# Shaping a nanobody against a bacterial phosphoesterase

The target, a bacterial phosphoesterase: MKAGILSDSHDNAAAVASALERFRAEGVGVILHLGDVCTPSVLAGYRETGIPFLAVFGNNDYDRGGLQEATGGAFRQGPRIEEVAGRKVLMAHTFEELQPELSGRGRFDLVLFGHTHRPLTMRVGKALVLNPGESCGFLRGKHTCAIVDLDTMEPRILELPVAEASPSPASARSPGDSRRM

The starting nanobody, numbered sequentially along its chain: QVQLVESGGGLVQAGDSLTLSCAASGRTFNIFAYGWFRQHPGKEREFVASILIVDDSTYYADSVKGRFTISRDDVKNMVYLQMNSLKPEDTAVYYCAANSRLEGPDRPESYDYWGQGTQVTVSS

In silico complex, binder last:
């Protein structure tokens, strides 16, 4: 099974749509969103994929009720622990939220975070630590997501083709947004 | 194999500033965090500061908060400790350490690699 991973969408509906199209084309079996969607309508196309959707809230996800309604209750406050295709997955929007679970006796195969807008893959022991980067493209100038093959634990960071549009000024920008406290 | 070499220690007066440097070499691609620890004469090593590679978040012992700053340079593979407003109580051997585990950025038992140490002496 492949997991499709994205984060920090910041109201860029075209970027999310591009990620969803790529995930469908790659045969992704689960979608993991690491937060900062922000507006629920950004997720409008996910249901047509038929792919299960799991998410955590980011620091700019102020319309939590709307996000739950749009996804049938797919969001949790991080840290979030899931078993996916026999792999133990730990996910949160910030790495700081992960720390209490990493200090326990829990053993994780996949450790996911966003917030920094910077793509990252790192192996620490058996764990793959991954940040998919920003889907929005506002801080780094590139739209990224990730695919992990959960059978092999091989990651791919993917650059998405997105028609460039002006970013929403709401709580979109991260990091450095005054609402990011 | 990771090698850590500290430099920049010495004798200074109370109130002075000093910058310690740590050169990291070898297989650093799986290092989760770098830390600074210190050992006072006759005491166990104690935590001073650490920085996580994943997000550059930093942690400090209460005794040094606001006076010391940890930083790193990815290109040079260097870790720094800026020490301001030094006190006689800061006199110790300072160690750079590397953590290749996914936990314990403030715990010495989580650090797998250690430098040889550099002496800092603060006179009144």
């Amino acid at each position: 099974m492949k997991a499709g991973i994205l984060s920090d969408s910041h109201d860029n509906a075209a970027a999310v749509a591009s990620a969803l199209e790529r995930f469908r084309a790659e045969g992704v079996g689960v979608i993991l969103h690491l937060g900062d969607v922000c507006t629920p309508s950004v997720l409008a196309g996910y249901r047509e994929t038929g792919i299960p959707f799991l998410a955590v809230f980011g620091n700019n996800d102020y319309d939590r009720g709307g996000l739950q309604e749009a996804t049938g209750g797919a969001f949790r406050q991080g840290p979030r622990i899931e078993e996916v295709a026999g792999r133990k997955v730990l996910m949160a929007h910030t790495f700081e939220e992960l720390q209490p679970e990493l200090s326990g006796r829990g053993r994780f195969d996949l450790v996911l975070f966003g917030h920094t807008h910077r793509p990252l893959t790192m192996r620490v022991g058996k764990a793959l630590v991954l940040n998919p980067g920003e889907s929005c493209g506002f801080l780094r100038g590139k739209h990224t997501c990730a695919i992990v093959d959960l059978d092999t634990m091989e990651p791919r960071i993917l650059e998405l083709p997105v028609a460039e549009a002006s970013p929403s000024p709401a709580s979109a920008r991260s990091p450095g947004d005054s609402r990011r406290m | 194999q990771v090698q850590l070499v500290e430099s920049g220690g010495g004798l200074v007066q109370a109130g002075d500033s000093l910058t310690l440097s740590c050169a990291a070499s070898g297989r650093t691609f799986n290092i989760f965090a770098y830390g600074w620890f210190r050992q006072h004469p006759g005491k166990e090593r104690e935590f001073v500061a650490s920085i996580l590679i994943v997000d550059d978040s930093t942690y400090y012992a209460d005794s040094v908060k606001g006076r010391f700053t940890i930083s790193r340079d990815d290109v040079k593979n260097m870790v720094y400790l800026q020490m301001n407003s030094l006190k006689p109580e800061d006199t110790a051997v300072y160690y750079c350490a590397a953590n290749s585990r996914l936990e314990g950025p403030d715990r010495p038992e989580s650090y797998d690699y250690w430098g040889q140490g550099t002496q800092v002496t603060v006179s009144s």

Every structure and binding outcome here was predicted by a model rather than measured.

## 1. Positions 56 and 102

The first candidate put serine in place of the nanobody's Asp56, in CDR2, and isoleucine in place of its Leu102, in CDR3. Asp56 had formed a salt bridge with the target's Arg118, while the leucine nestled among the target's Leu102, Val111, Val124 and Val129.

Predicted affinity fell sharply, and the model could not place the nanobody reliably. Serine cannot supply the charge, and isoleucine branches closer to the backbone than leucine, so either could have spoiled the fit.

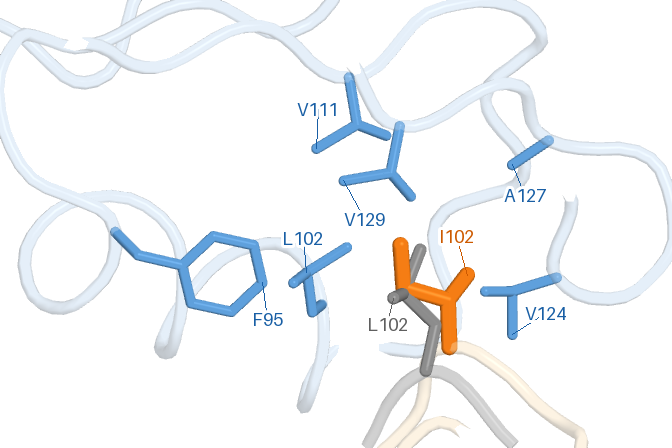
Isoleucine in place of Leu102 near the target's Leu102, Val111, Val124 and Val129, with the old side chain gray, the new one orange and target residues blue. These views use one predicted model apiece and draw its polar contacts as dashes; the text goes by what most predictions agree on, which may be fewer bonds.

## 2. Positions 102 and 107

Next came methionine in place of that same leucine, and phenylalanine in place of Arg107, a CDR3 residue that grazed the target's Ser103.

This candidate was far less likely to bind, by the model, and found no convincing position. Methionine is hydrophobic too, so perhaps the patch needed leucine's shape, though the phenylalanine could also have been responsible.

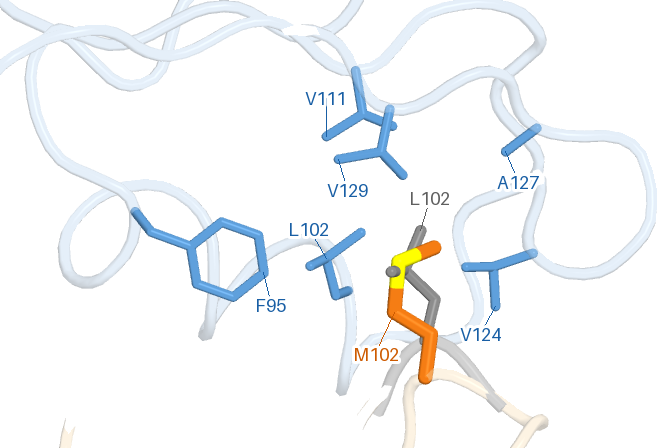
Methionine in place of Leu102, with the target's Leu102, Val111, Val124 and Val129.

## 3. Positions 29, 52, 56 and 107

Here we had isoleucine in place of Phe29, phenylalanine in place of Leu52, histidine in place of Asp56 and serine in place of Arg107. On the target, CDR1's Phe29 had brushed Met122 and CDR2's Leu52 had rested against Phe95, while Asp56 and Arg107 met Arg118 and Ser103.

The result was expected to be a much weaker binder, with no trustworthy pose. Losing the salt bridge and crowding Phe95 were both plausible causes.

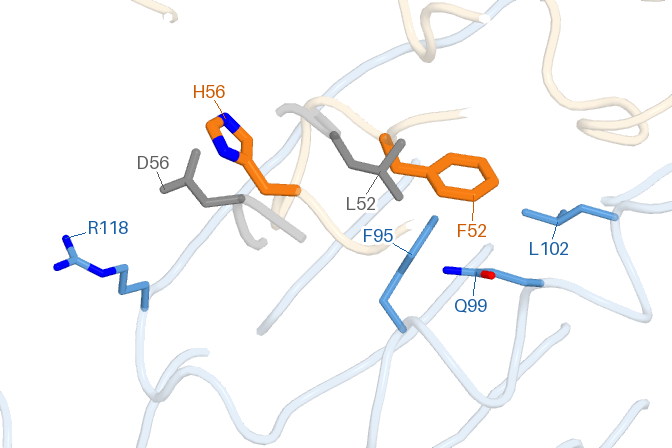
Phenylalanine in place of Leu52 and histidine in place of Asp56, with the target's Phe95, Gln99 and Arg118.

## 4. Positions 30 and 53

This candidate had tryptophan in place of Asn30, in CDR1, and aspartate in place of Ile53, in CDR2. Asn30 had skimmed the target's Arg123 and Val124, and Ile53 had leaned on its Met122.

It was predicted to bind far more weakly, and its placement was uncertain. A charge against methionine may have been costly, or the bulky tryptophan may have lacked room.

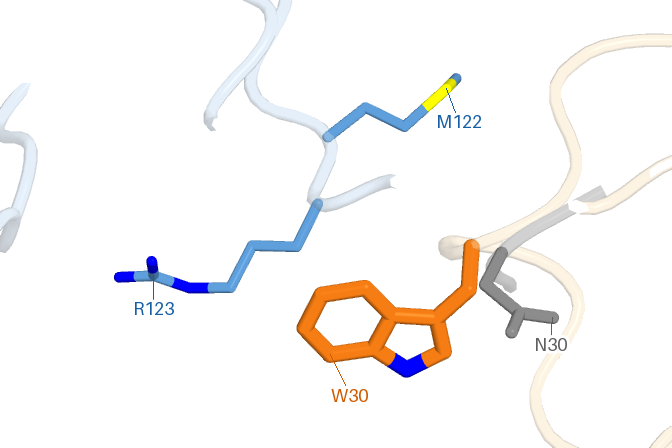
Tryptophan in place of Asn30, beside the target's Met122 and Arg123.

## 5. Position 104

Now a single change: threonine in place of the nanobody's Gly104, a CDR3 residue with no lasting target contact.

Predicted affinity stayed about level, so the starting sequence remained the working design. The threonine reached the target's Ser103 and the nanobody's Phe32 picked up Val124, but its Val54 let go of Met122. Gains and losses may have cancelled.

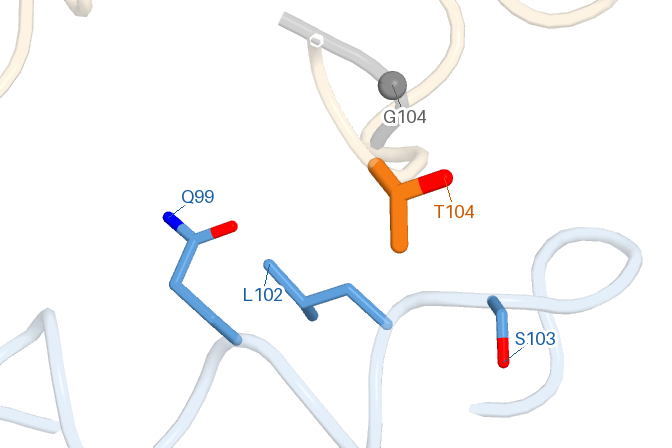
Threonine in place of Gly104, near the target's Gln99, Leu102 and Ser103.

## 6. Position 32

Then came proline in place of Phe32, whose ring had reached from CDR1 to the target's Phe95.

The candidate was predicted to bind more tightly and became the working design. Proline settled against the target's Met122 and Val124. In CDR2, the backbones of Ile53 and Val54 gained hydrogen bonds to the target's Arg118, and Asp55 met Phe95, although Val54 lost Met122. Removing the large ring probably let CDR2 seat differently.

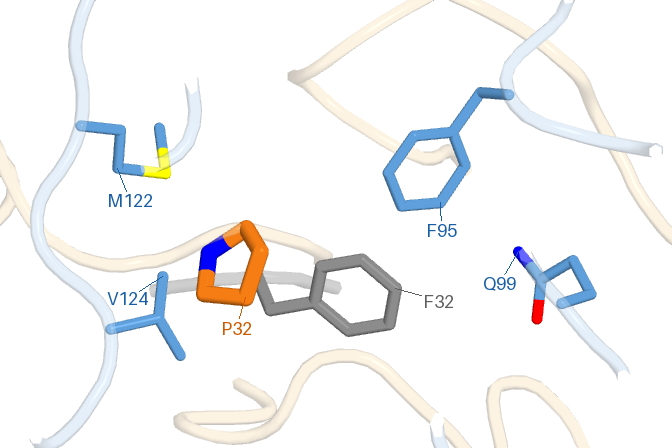
Proline in place of Phe32, with the target's Phe95, Met122 and Val124.

## 7. Positions 31 and 57

This time we had threonine in place of Ile31, which lightly touched the target's Met122 from CDR1, and alanine in place of Ser57, a CDR2 residue without a regular partner.

Predicted affinity fell, and the pair was set aside. The new side chains made the same scant contact as the old, and the nanobody's Val54 even regained Met122. The contacts did not explain the decline.

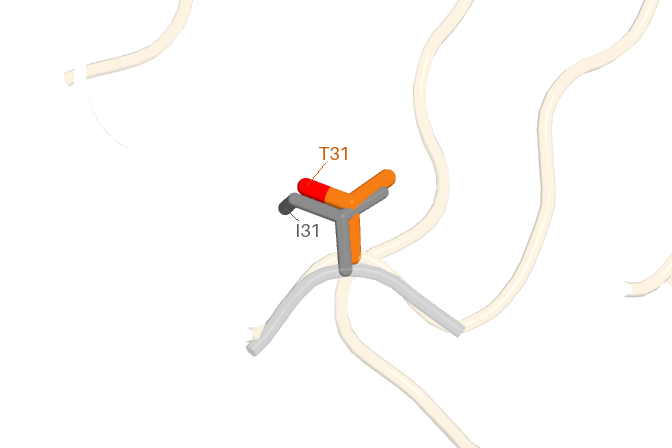
Threonine in place of Ile31, with no target residue near enough to draw.

## 8. Positions 29, 31, 52 and 57

Those two changes returned, joined by serine in place of Phe29 and arginine in place of Leu52. Phe29 had been at the edge of the target's Met122, and Leu52 against its Phe95.

The model rated this candidate more likely to bind, and all four changes entered the working design. Arg52 still lay against Phe95, but added a salt bridge to the target's Glu96 and a hydrogen bond to its Gln99. The nanobody's Tyr59 also hydrogen-bonded to Glu96, its Leu102 backbone bonded to Gln99, and its Val54 recovered Met122.

Arginine's long stem and charged tip suit a spot where an aromatic ring adjoins an acid. That made it the likeliest contributor, although Ser29, still only brushing Met122, may have helped.

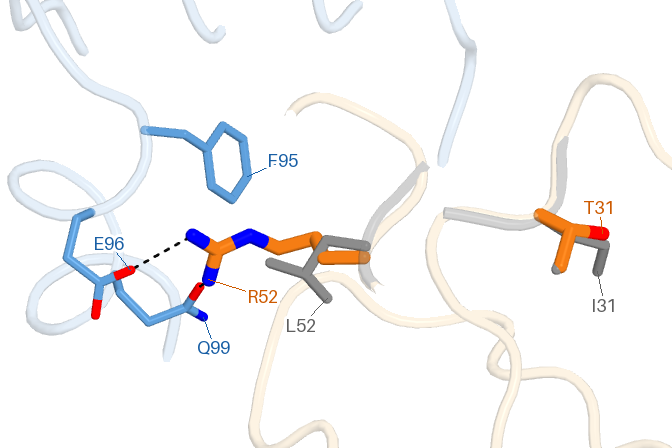
Arginine in place of Leu52 and threonine in place of Ile31, with the target's Phe95, Glu96 and Gln99.

## 9. Positions 30, 55, 56 and 102

The next candidate carried aspartate in place of Asn30, serine in place of Asp55, asparagine in place of Asp56 and threonine in place of Leu102. On the target, Asn30 had skirted Met122 through Val124, Asp55 had lain against Phe95, and Asp56 had only grazed Arg118. The leucine had covered the target's Leu102, Val124 and Val129.

Predicted affinity dropped steeply, and no dependable pose emerged. Small, polar threonine probably covered the hydrophobic patch poorly, but the other changes could have shared the blame.

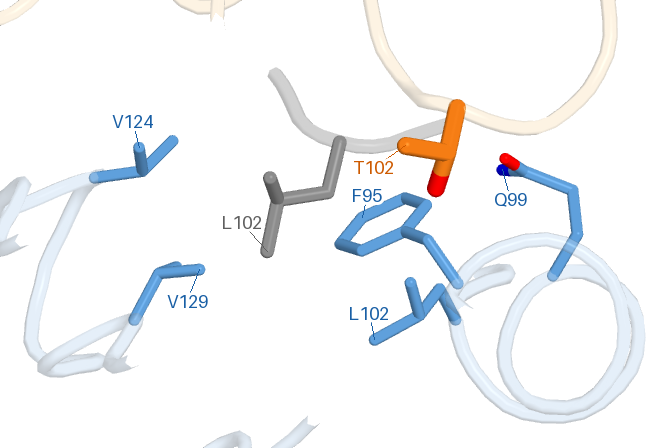
Threonine in place of Leu102, laid onto the working design's pose near the target's Leu102, Val124 and Val129.

## 10. Positions 32, 54, 55 and 103

We then had glutamine in place of Pro32, tyrosine in place of Val54, serine in place of Asp55 and tyrosine in place of Glu103. Pro32 had met the target's Met122 and Val124, Val54 had sat among Phe95, Phe113, Leu120 and Met122, and Asp55 had touched Phe95. Glu103, in CDR3, had contacted the target's Ser103 and hydrogen-bonded to the backbone of its Gly104.

The model judged binding far less likely and could not settle on a pose. Tyrosine may have overfilled the valine's niche, though several contacts were altered at once.

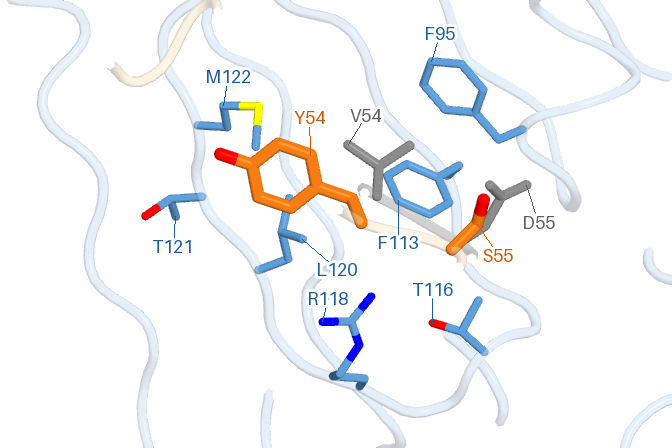
Tyrosine in place of Val54 and serine in place of Asp55, laid onto the working design's pose near the target's Phe95, Phe113, Leu120 and Met122.

## 11. Position 103

Here the only change was leucine in place of Glu103, the partner of the target's Ser103 and Gly104.

A weaker binder was expected, and glutamate stayed. Leucine touched both target residues, but its side chain cannot form a hydrogen bond. This edge of the site seemed to prefer a polar partner.

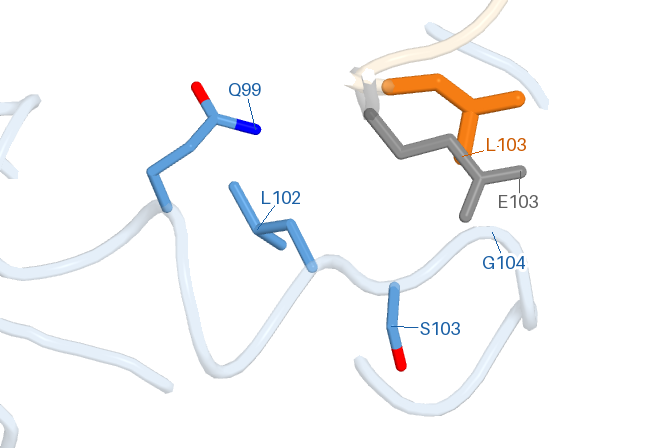
Leucine in place of Glu103, beside the target's Ser103 and Gly104.

## 12. Positions 99 and 104

In CDR3, this candidate had leucine in place of Asn99, which made no consistent target contact, and threonine in place of Gly104, which now brushed the target's Gln99.

Predicted affinity rose, and both changes joined the working design. Leu99 stayed clear of the target, while Thr104 grazed its Gln99 and Ser103. The nanobody's Leu102 lost its backbone bond to Gln99, and its Glu103 no longer pressed against Ser103. These contacts did not account for the gain, which perhaps came from the loop's own shape.

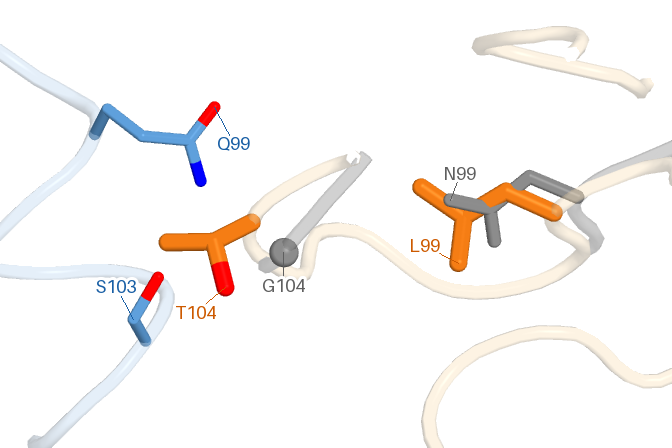
Threonine in place of Gly104 and leucine in place of Asn99, with the target's Gln99 and Ser103.

## 13. Positions 55 and 104

Next we had glycine in place of Asp55, which rested on the target's Phe95, and arginine in place of Thr104, which lightly met its Gln99 and Ser103.

The candidate was predicted to bind more weakly and was dropped. Arg104 lay along Gln99, but Gly55 only skimmed the target's Phe95, Phe113 and Thr116. The nanobody's Val54 traded Leu120 for Val129, and its Asp56 reached Thr116. Glycine may have loosened CDR2 while giving up contact with Phe95.

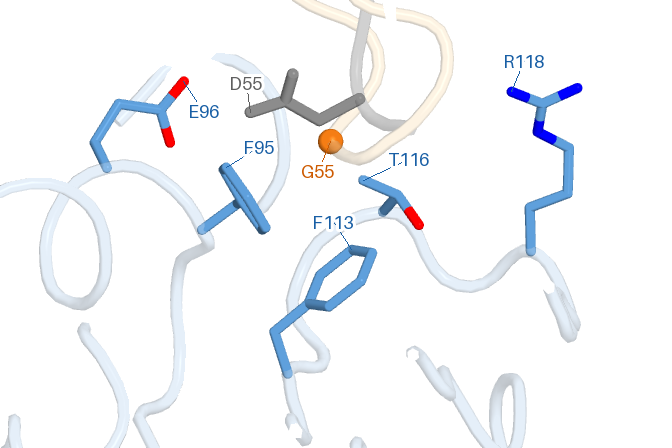
Glycine in place of Asp55, near the target's Phe95, Phe113 and Thr116.

## 14. Positions 104, 106, 108 and 110

Arginine in place of Thr104 came back, with threonine in place of Asp106, alanine in place of Pro108 and asparagine in place of Ser110. Of these CDR3 residues, only Thr104 had been in regular contact, lightly, with the target's Gln99 and Ser103.

This was expected to be a stronger binder, and it became the working design. Arg104 again lay along Gln99, and the nanobody's Leu102 regained its backbone bond to that residue. The other new side chains remained off the target. Arginine's reach may have helped, which would point to Gly55 in the previous candidate, but neither change was tested alone.

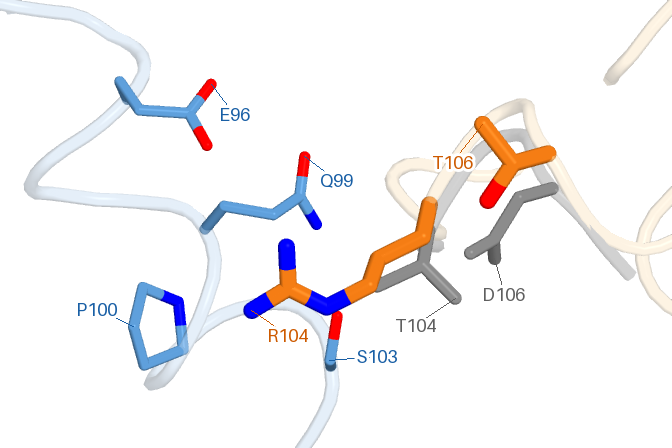
Arginine in place of Thr104 and threonine in place of Asp106, with the target's Glu96, Gln99 and Ser103.

## 15. Positions 55, 56, 101 and 102

This candidate put glutamine in place of Asp55, asparagine in place of Asp56, leucine in place of Arg101 and glutamine in place of Leu102. The aspartates had met the target's Phe95 and Arg118 respectively, the latter through a salt bridge. Arg101, in CDR3, had brushed the target's Val124, beside the leucine on its hydrophobic patch.

Predicted affinity plunged, leaving no credible pose. Neutralizing the salt bridge and pushing an amide into that patch were both likely costs.

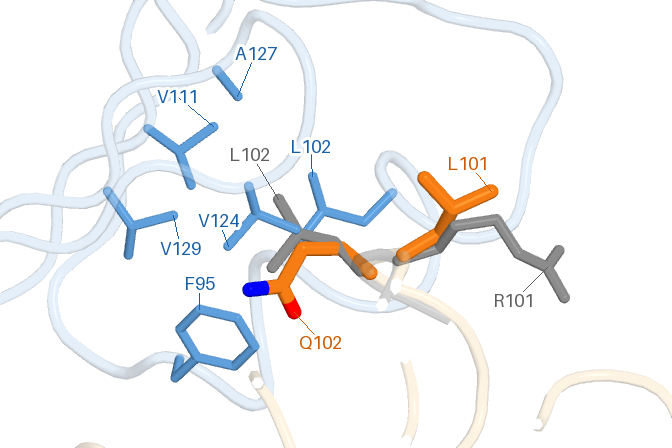
Glutamine in place of Leu102 and leucine in place of Arg101, laid onto the working design's pose near the target's Leu102, Val124 and Val129.

## What this target wants

Candidate 14 was the best overall, with a confidently modelled interface and predicted binding far stronger than at the start.

Its sequence: QVQLVESGGGLVQAGDSLTLSCAASGRTSNTPAYGWFRQHPGKEREFVASIRIVDDATYYADSVKGRFTISRDDVKNMVYLQMNSLKPEDTAVYYCAALSRLERPTRAENYDYWGQGTQVTVSS

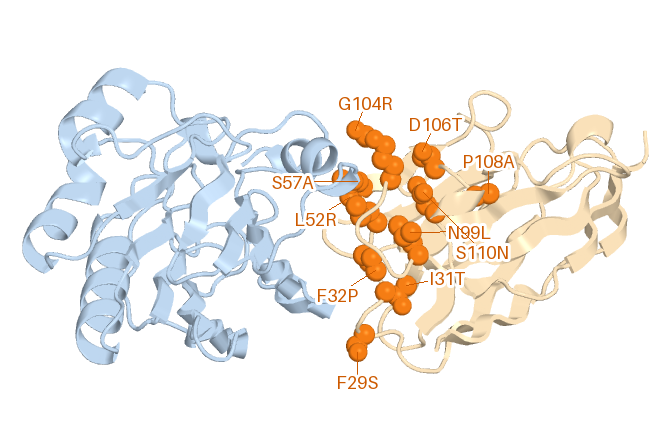
The final complex, with the target pale blue, the nanobody pale orange and side chains that differ from the start as orange spheres.

The predictions favor compact hydrophobic side chains on the target's nonpolar surface: Pro32 against Met122 and Val124, Val54 among Phe95, Phe113, Leu120 and Met122, and the nanobody's Leu102 against the target's Leu102, Val124 and Val129.

Around these, they favor matched polar partners. The nanobody's Arg52 spanned the target's Phe95, Glu96 and Gln99, supported by Tyr59 at Glu96 and Arg104 at Gln99. The target's Arg118 engaged Asp56 and the CDR2 backbone, although the nanobody's framework Arg72 left a like charge nearby.

They argue against leucine at nanobody position 103 and, less directly, against glycine at 55 or a bulky residue at 54. Every candidate that replaced the nanobody's Asp56 or Leu102 was predicted to bind far more weakly. Those changes always came with others, but keeping both residues is the cautious choice.